The target is a SiaC family regulatory phosphoprotein domain-containing protein from Bacteroidales.

Target sequence: MILSPLSHPLHLLPTEDEPEVLLDKESNIFRFTGKSMPEDPGKVFTPVMDWVSEYVKSPNPSTCIEFKMDYYNSSTARFFVEMLELFEDIHGKDSDIKILWYYHVDDVVIQERGEDLQAVISLPFEFIIYT

Starting binder sequence: MIMYKAVIQNARGALFKVISDSFDLVVEFGRHRKRRYLDNGESLDGIAFVVYRFEEGSPDLEELEDIPLTELQ

Co-folded model of the target and the binder:
């Protein structure tokens, strides 16, 4: 019996220090929200990396990845780069990738983190300002 | 709903794209990028700041501004 290992969405519920993560191929939803400063980064990031590693083998034709972060630490920043590098490998080949970077108008730190991420990742970004 | 999109671009293409329901906020994004370029000692030569207005869900964009980033106050 052959079962697809990526048959279910990944939904990590938010905690005080951990983000909400929703990755759902069928609904075409890829979303990171909230705060990320996990005490055990591997607990949060390994399941996400495993899911993404399988997704990029047979991606949807179009993938829009949304970031609406309130705060995140340097280990999360490094993880975002590592994860997005997997999407760089398929962009314009197996899937058209776009990044939506949301930031609150009063949060210049999150704004600048998105600008800095765009500088090191070869994927198209759109910034969305909310109030 | 009326939305605004600003694009900061050079001859090679878009450097930044930003969207808001507020004209003032997309213009402030342009001011922020100009300030950041200047603080980093980077050139503004050949960089344009373009603002569009559109209705949410519509593919049609109306151009409101197209100026050199150096002229953005």

All structures and binding outcomes here are computer predictions, not measurements.

## Design 1: positions 25 and 29

Q: The starting binder is the first reference. Its helix residue Leu25 packs against target Val105 and Ile129, and its Phe29 against target Phe127. Would skipping leucine 25 to phenylalanine with phenylalanine 29 to methionine mean missing a better binder?

A: No, predicted binding falls sharply, and the binder cannot be placed with confidence. Added bulk at 25 or the missing ring at 29 could spoil the hydrophobic fit.

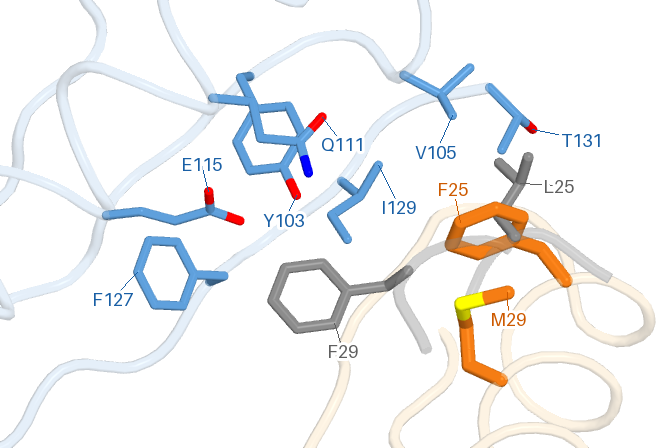
Leucine 25 to phenylalanine and phenylalanine 29 to methionine near target Val105, Phe127 and Ile129, with old side chains gray, new ones orange and target residues blue. Here and below, any dashes link polar atoms that lie close in one sampled model; a bond that most other predictions lack is treated as absent in the text.

## Design 2: positions 18 and 29

Q: Binder strand residue Val18 rests on target Phe127 and Ile129, and binder Phe29 shares Phe127. Which way, if any, do valine 18 to serine and phenylalanine 29 to tyrosine move binding?

A: Steeply downward in the prediction, with no reliable docking. Both add a hydroxyl beside a greasy surface, where burying it may be costly.

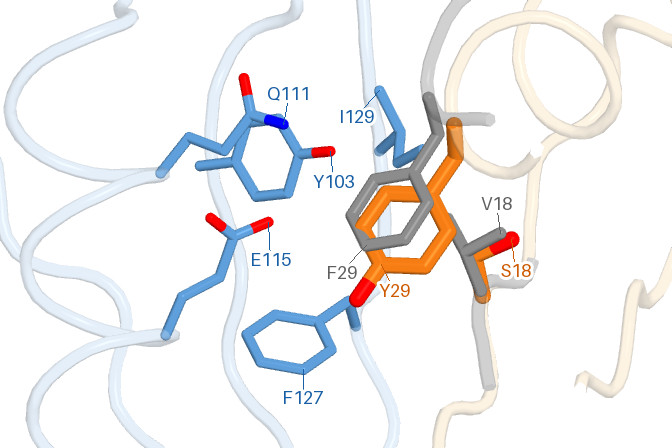
Valine 18 to serine and phenylalanine 29 to tyrosine near target Phe127 and Ile129.

## Design 3: positions 25 and 36

Q: Binder Leu25 touches target Val105 and Ile129. Helix residue Arg36 packs on target Glu112 and forms salt bridges with Glu115 and Asp116. With leucine 25 to alanine and arginine 36 to asparagine, is the binder less sticky?

A: No, it is predicted to be stickier, and becomes the reference. Ala25 touches only Ile129, and Asn36 has no lasting contact. Binder Ile19 now packs on target Ile128, Phe29 reaches Ile129, and Ser20 hydrogen-bonds to the Ile129 backbone, although binder Lys5 loses its salt bridge to Glu126. The smaller alanine may let the binder settle closer.

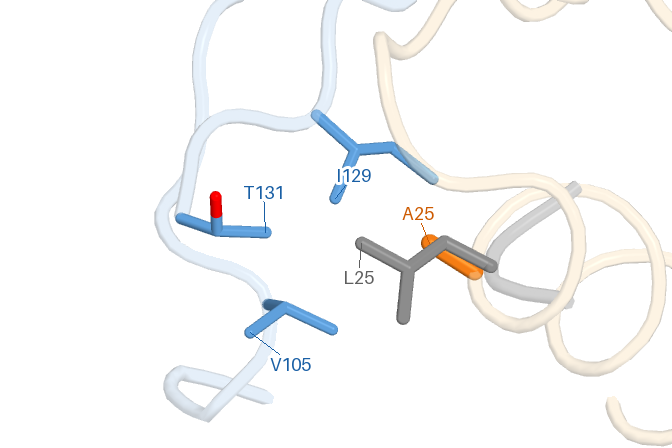
Leucine 25 to alanine near target Val105, Ile129 and Thr131.

## Design 4: positions 19 and 29

Q: Binder Ile19 pairs its backbone with target Phe127 and Ile129 and packs on Ile128, while binder Phe29 lies against Phe127 and Ile129. Is anything lost by passing over isoleucine 19 to asparagine with phenylalanine 29 to leucine?

A: No, expected binding is far weaker, and the placement is uncertain. Asparagine suits strands poorly and leucine offers less surface than a ring, so either could be responsible.

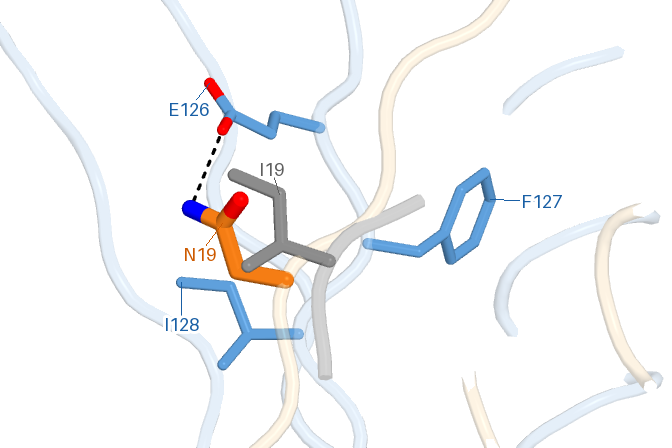
Isoleucine 19 to asparagine near target Glu126, Phe127 and Ile128.

## Design 5: positions 19 and 36

Q: Binder Ile19 pairs with the target strand and touches Ile128, while binder Asn36 holds nothing steadily. Where do isoleucine 19 to valine and asparagine 36 to arginine take binding?

A: Upward, the model predicts, making this the reference, with Ala25 retained. Val19 keeps the backbone pairing and packs on target Glu126. Arg36 recovers its contact with Glu112 and salt bridges to Glu115 and Asp116. Charge pairing plausibly helps, though valine may contribute too.

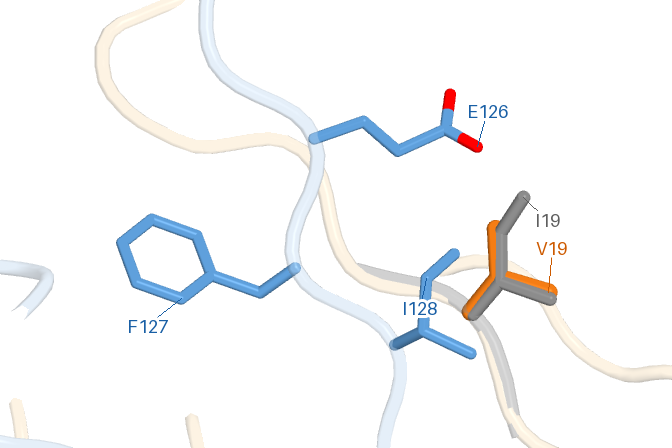
Isoleucine 19 to valine near target Glu126, Phe127 and Ile128.

## Design 6: position 17

Q: Binder Lys17 hydrogen-bonds backbone to backbone with target Phe127. Does lysine 17 to proline loosen the grip?

A: Yes, greatly, by prediction. Pro17 keeps a backbone bond to Phe127 and touches target Phe125 and Glu126, but hydrogen bonds vanish from binder Leu15 to Gln118 and from binder His32 to Gln111 and Glu112. The rigid ring probably distorts the strand.

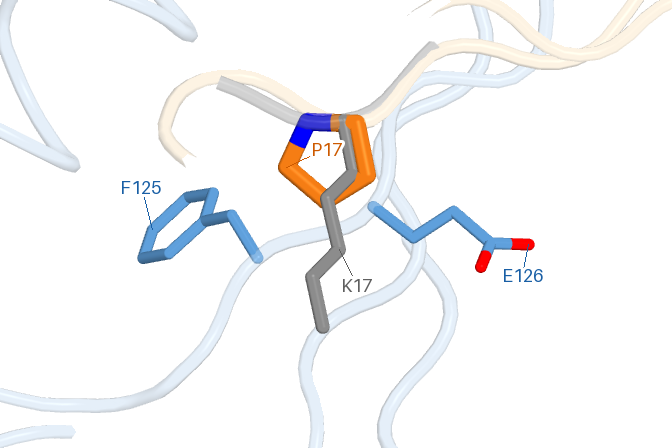
Lysine 17 to proline near target Phe125 and Glu126.

## Design 7: positions 15 and 16

Q: The backbone of binder Leu15 hydrogen-bonds to target Gln118, and binder Phe16 packs on Glu115, Gln118 and Phe127. Would dropping leucine 15 to methionine with phenylalanine 16 to leucine overlook an improvement?

A: No, computed binding is much poorer. Met15 only grazes Gln118, and Leu16 packs on Gln118 alone, so this end of the strand seems to lose its hold.

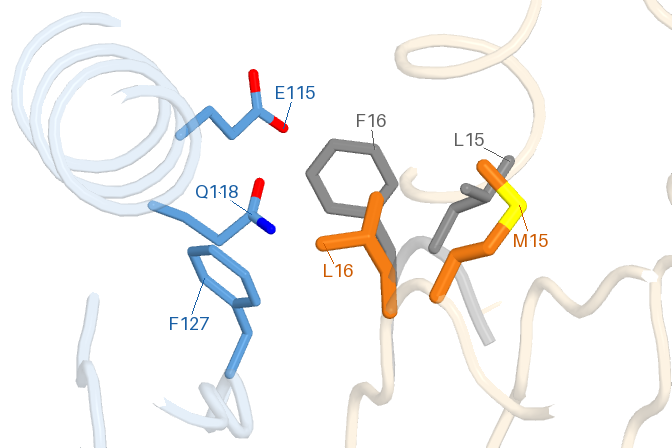
Leucine 15 to methionine and phenylalanine 16 to leucine near target Glu115, Gln118 and Phe127.

## Design 8: position 36

Q: Binder Arg36 engages target Glu112, Glu115 and Asp116. In what direction does arginine 36 to leucine shift binding?

A: Downward, as modelled. Leu36 scarcely reaches Glu115, and binder His32 loses Gln111 and its hydrogen bond to Glu112. A neutral side chain cannot form salt bridges, which likely explains the decline.

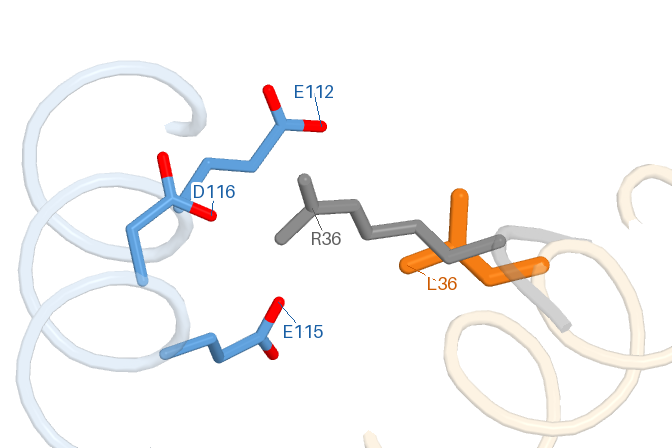
Arginine 36 to leucine near target Glu112, Glu115 and Asp116.

## Design 9: position 36

Q: Binder Arg36 bridges to target Glu115 and Asp116. Does arginine 36 to glutamate make the binder less sticky?

A: Yes, far less in the prediction. Glu36 sits near target Glu112, and binder His32 loses its hydrogen bond to Glu115, although Phe29 picks up Gln111. Repulsion probably adds to the cost of the missing salt bridges.

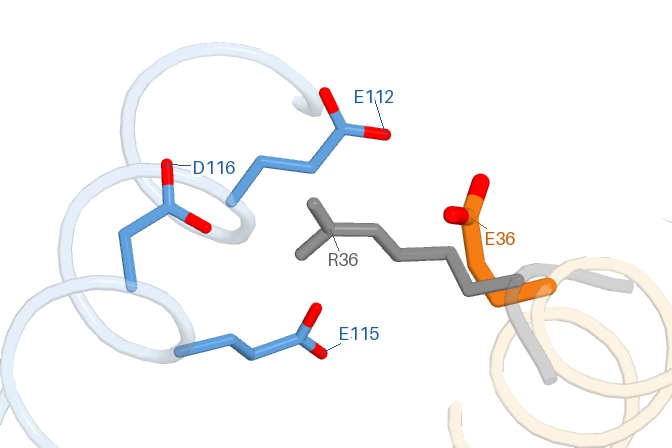
Arginine 36 to glutamate near target Glu112, Glu115 and Asp116.

## Design 10: positions 25 and 32

Q: Binder Ala25 touches target Ile129, and helix residue His32 hydrogen-bonds to target Gln111, Glu112 and Glu115. Would leaving out alanine 25 to aspartate with histidine 32 to arginine forfeit a stronger binder?

A: No, predicted binding drops heavily. Asp25 lies against hydrophobic Val105 and Ile129, Arg32 bonds only to Gln111, and binder Ser20 loses its bond to Ile129. Positive charge alone may not substitute for the fit of histidine, but the two replacements are not separated.

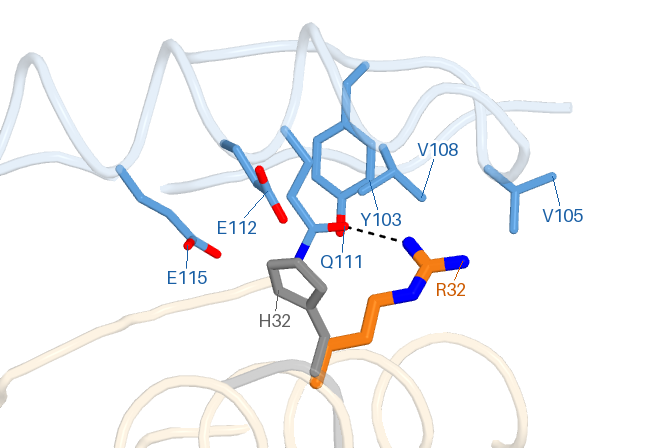
Histidine 32 to arginine near target Gln111, Glu112 and Glu115.

## Design 11: positions 29 and 36

Q: Binder Phe29 covers target Phe127 and Ile129, and binder Arg36 pairs with Glu115 and Asp116. How does binding respond to phenylalanine 29 to isoleucine and arginine 36 to tyrosine?

A: It is predicted to plunge, and no trustworthy arrangement emerges. Losing the ring at 29, the charge at 36, or both could explain this.

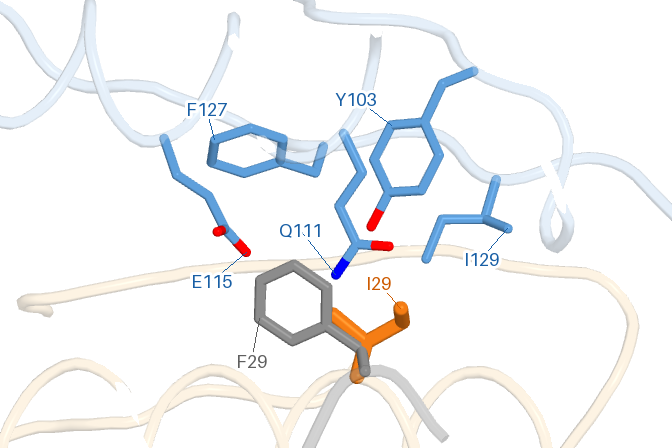
Phenylalanine 29 to isoleucine near target Phe127 and Ile129.

## Design 12: positions 18 and 32

Q: Binder Val18 packs on target Phe127 and Ile129, and binder His32 bonds to Gln111, Glu112 and Glu115. Do valine 18 to threonine and histidine 32 to asparagine weaken the attachment?

A: Yes, severely, in the model. Thr18 keeps both contacts, while Asn32 bonds only to Gln111. Binder Glu28 gains target Val105 and Phe29 gains Tyr103, suggesting a shifted helix. The lost glutamate bonds or the new hydroxyl could be to blame.

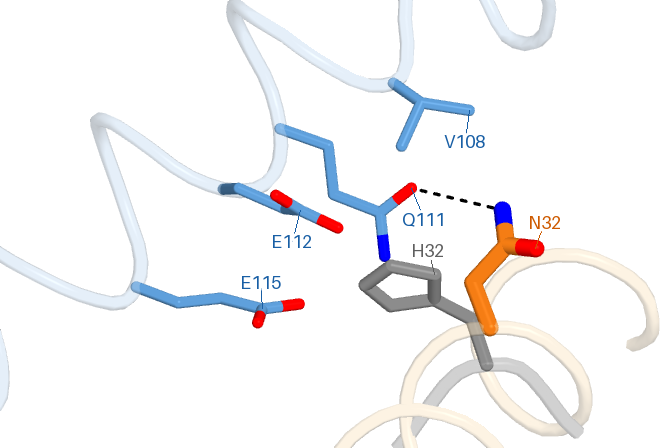
Histidine 32 to asparagine near target Gln111, Glu112 and Glu115.

## Design 13: positions 5 and 29

Q: Lys5, on the binder's first strand, only brushes target Glu126, and binder Phe29 packs on Phe127 and Ile129. Would discarding lysine 5 to arginine with phenylalanine 29 to arginine sacrifice a gain?

A: No, expected binding is far lower. Arg5 forms a salt bridge with Glu126, and Arg29 bonds to Gln111 and touches Ile129 but leaves Phe127. Binder Phe16 loses Glu115 and Gln118. The new polar contacts apparently cannot repay the disrupted packing.

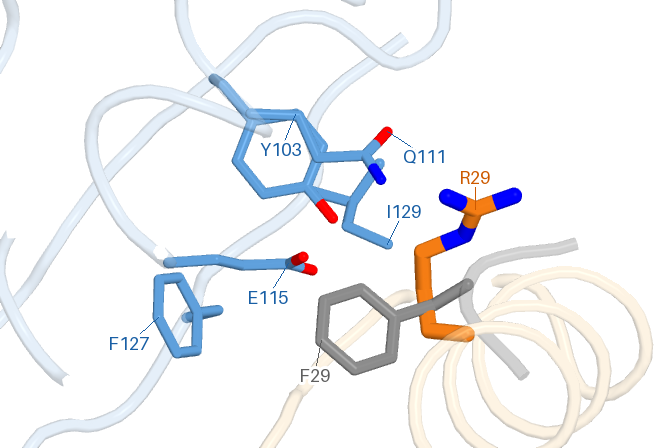
Phenylalanine 29 to arginine near target Gln111, Phe127 and Ile129.

## Design 14: position 26

Q: Binder helix residue Val26 just skims target Ile129. Which way does valine 26 to aspartate push binding?

A: Downward, by prediction. Asp26 is equally peripheral, but binder Ser20 loses its hydrogen bond to Ile129. The contacts at 26 do not explain this; the charge may disturb the binder's own packing.

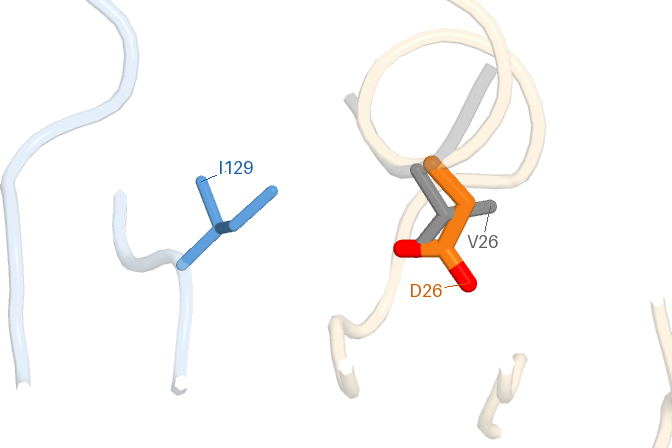
Valine 26 to aspartate near target Ile129.

## Design 15: position 16

Q: Binder Phe16 spans target Glu115, Gln118 and Phe127. Is the binder less sticky with phenylalanine 16 to leucine alone?

A: Yes, much less, as computed. Leu16 retains Gln118 and Phe127 but misses Glu115, so the broad ring seems to fill this spot better. This replacement could by itself account for design 7.

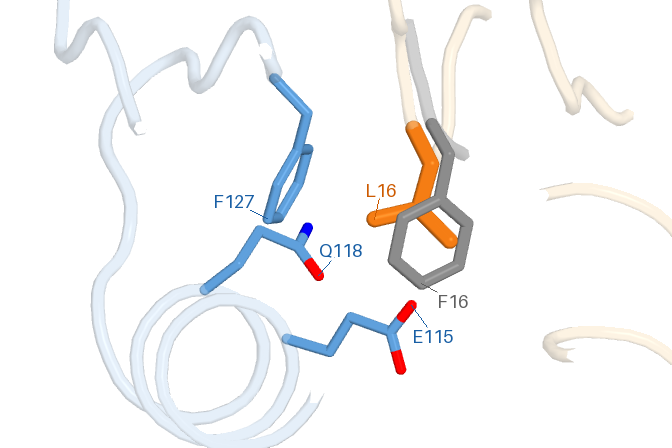
Phenylalanine 16 to leucine near target Glu115, Gln118 and Phe127.

## Design 16: positions 25 and 33

Q: Binder Ala25 touches target Ile129, and helix residue Arg33 packs on target Glu115 and forms a salt bridge with it. Would omitting alanine 25 to aspartate with arginine 33 to isoleucine mean missing a better binder?

A: No, predicted binding is about the same, and the reference stands. Asp25 makes only glancing contacts, Ile33 still packs on Glu115, and binder Lys5 bridges to Glu126. Unless the effects cancel, the Arg33 salt bridge is dispensable and Arg32 is the likelier problem in design 10.

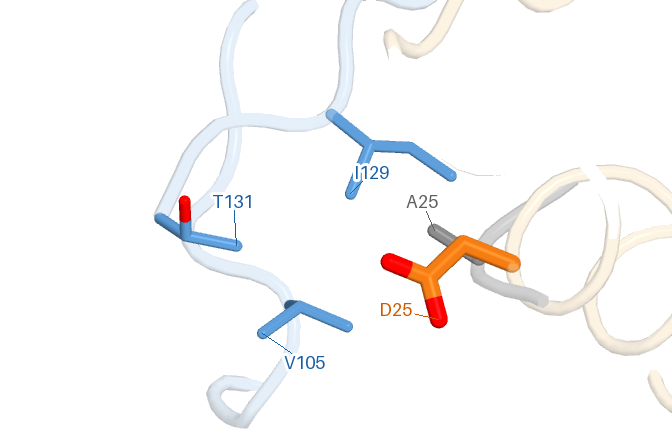
Alanine 25 to aspartate near target Val105, Ile129 and Thr131.

## Design 17: position 18

Q: Binder Val18 sits against target Phe127 and Ile129. In what direction, if any, does valine 18 to alanine move binding?

A: Upward in the prediction, and this becomes the reference. Ala18 packs only on Ile129, and binder Phe16 also leaves Phe127, while Lys5 gains a salt bridge with Glu126. A smaller side chain that stays nonpolar may seat the strand more comfortably.

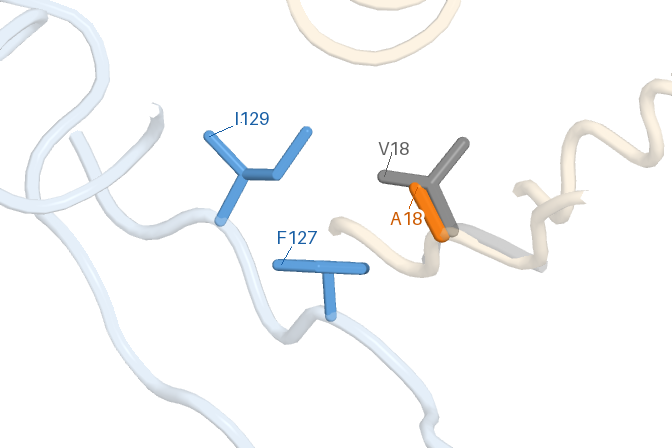
Valine 18 to alanine near target Phe127 and Ile129.

## Design 18: position 20

Q: Binder Ser20 packs on target Ile129 and hydrogen-bonds to its backbone. Does serine 20 to valine reduce stickiness?

A: Yes, the predicted loss is large. Val20 still touches Ile129 but lacks the hydrogen bond. Binder Ala18 and Ala25 lose Ile129, although Asp21 gains a bond to target Thr131. The branched side chain probably props the surfaces apart.

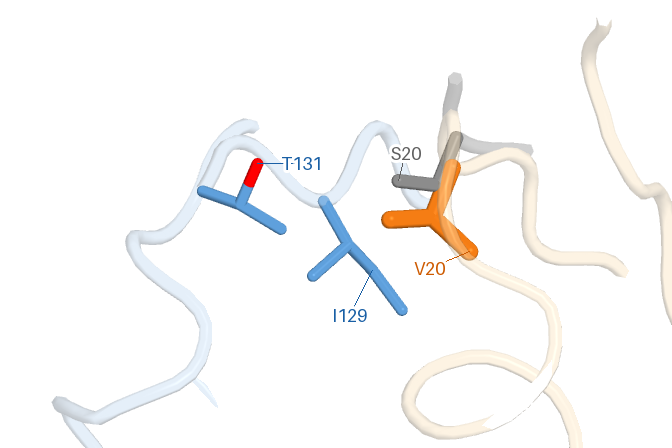
Serine 20 to valine near target Ile129 and Thr131.

## What the predictions favor

Design 17 is the best overall and is predicted to bind far better than the start. It carries valine 18 to alanine, isoleucine 19 to valine and leucine 25 to alanine, with Arg36 restored.

Final binder sequence: MIMYKAVIQNARGALFKAVSDSFDAVVEFGRHRKRRYLDNGESLDGIAFVVYRFEEGSPDLEELEDIPLTELQ

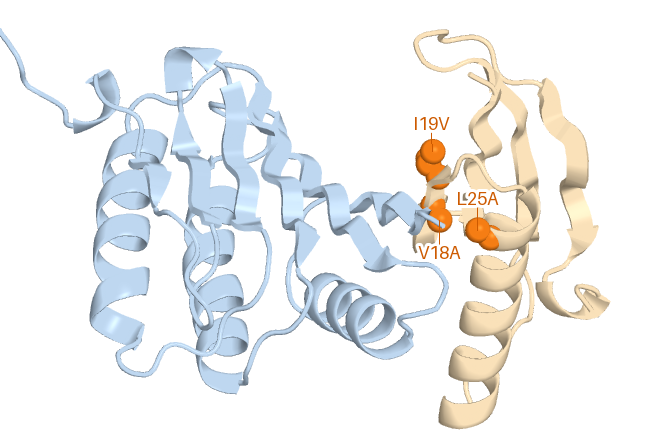
The final complex, with the target pale blue, the binder pale orange and side chains that differ from the start as orange spheres.

The predictions favor a binder strand whose backbone at 17 and 19 pairs with target Phe127 and Ile129. Around Ile129, they favor small binder side chains: alanine at 18, serine with its hydrogen bond at 20, and probably alanine at 25. Binder Phe16 supplies a ring against target Glu115 and Gln118. Phe29 covers Phe127 and Ile129 and appears important, although it is never replaced alone.

On the target's acidic helix, the predictions favor binder Arg36 for salt bridges to Glu115 and Asp116, and probably His32 for hydrogen bonds to Glu112 and Glu115. Position 33 looks more tolerant. They disfavor proline at 17, leucine at 16, valine at 20, leucine at 36, and negative charge at 26 or especially 36.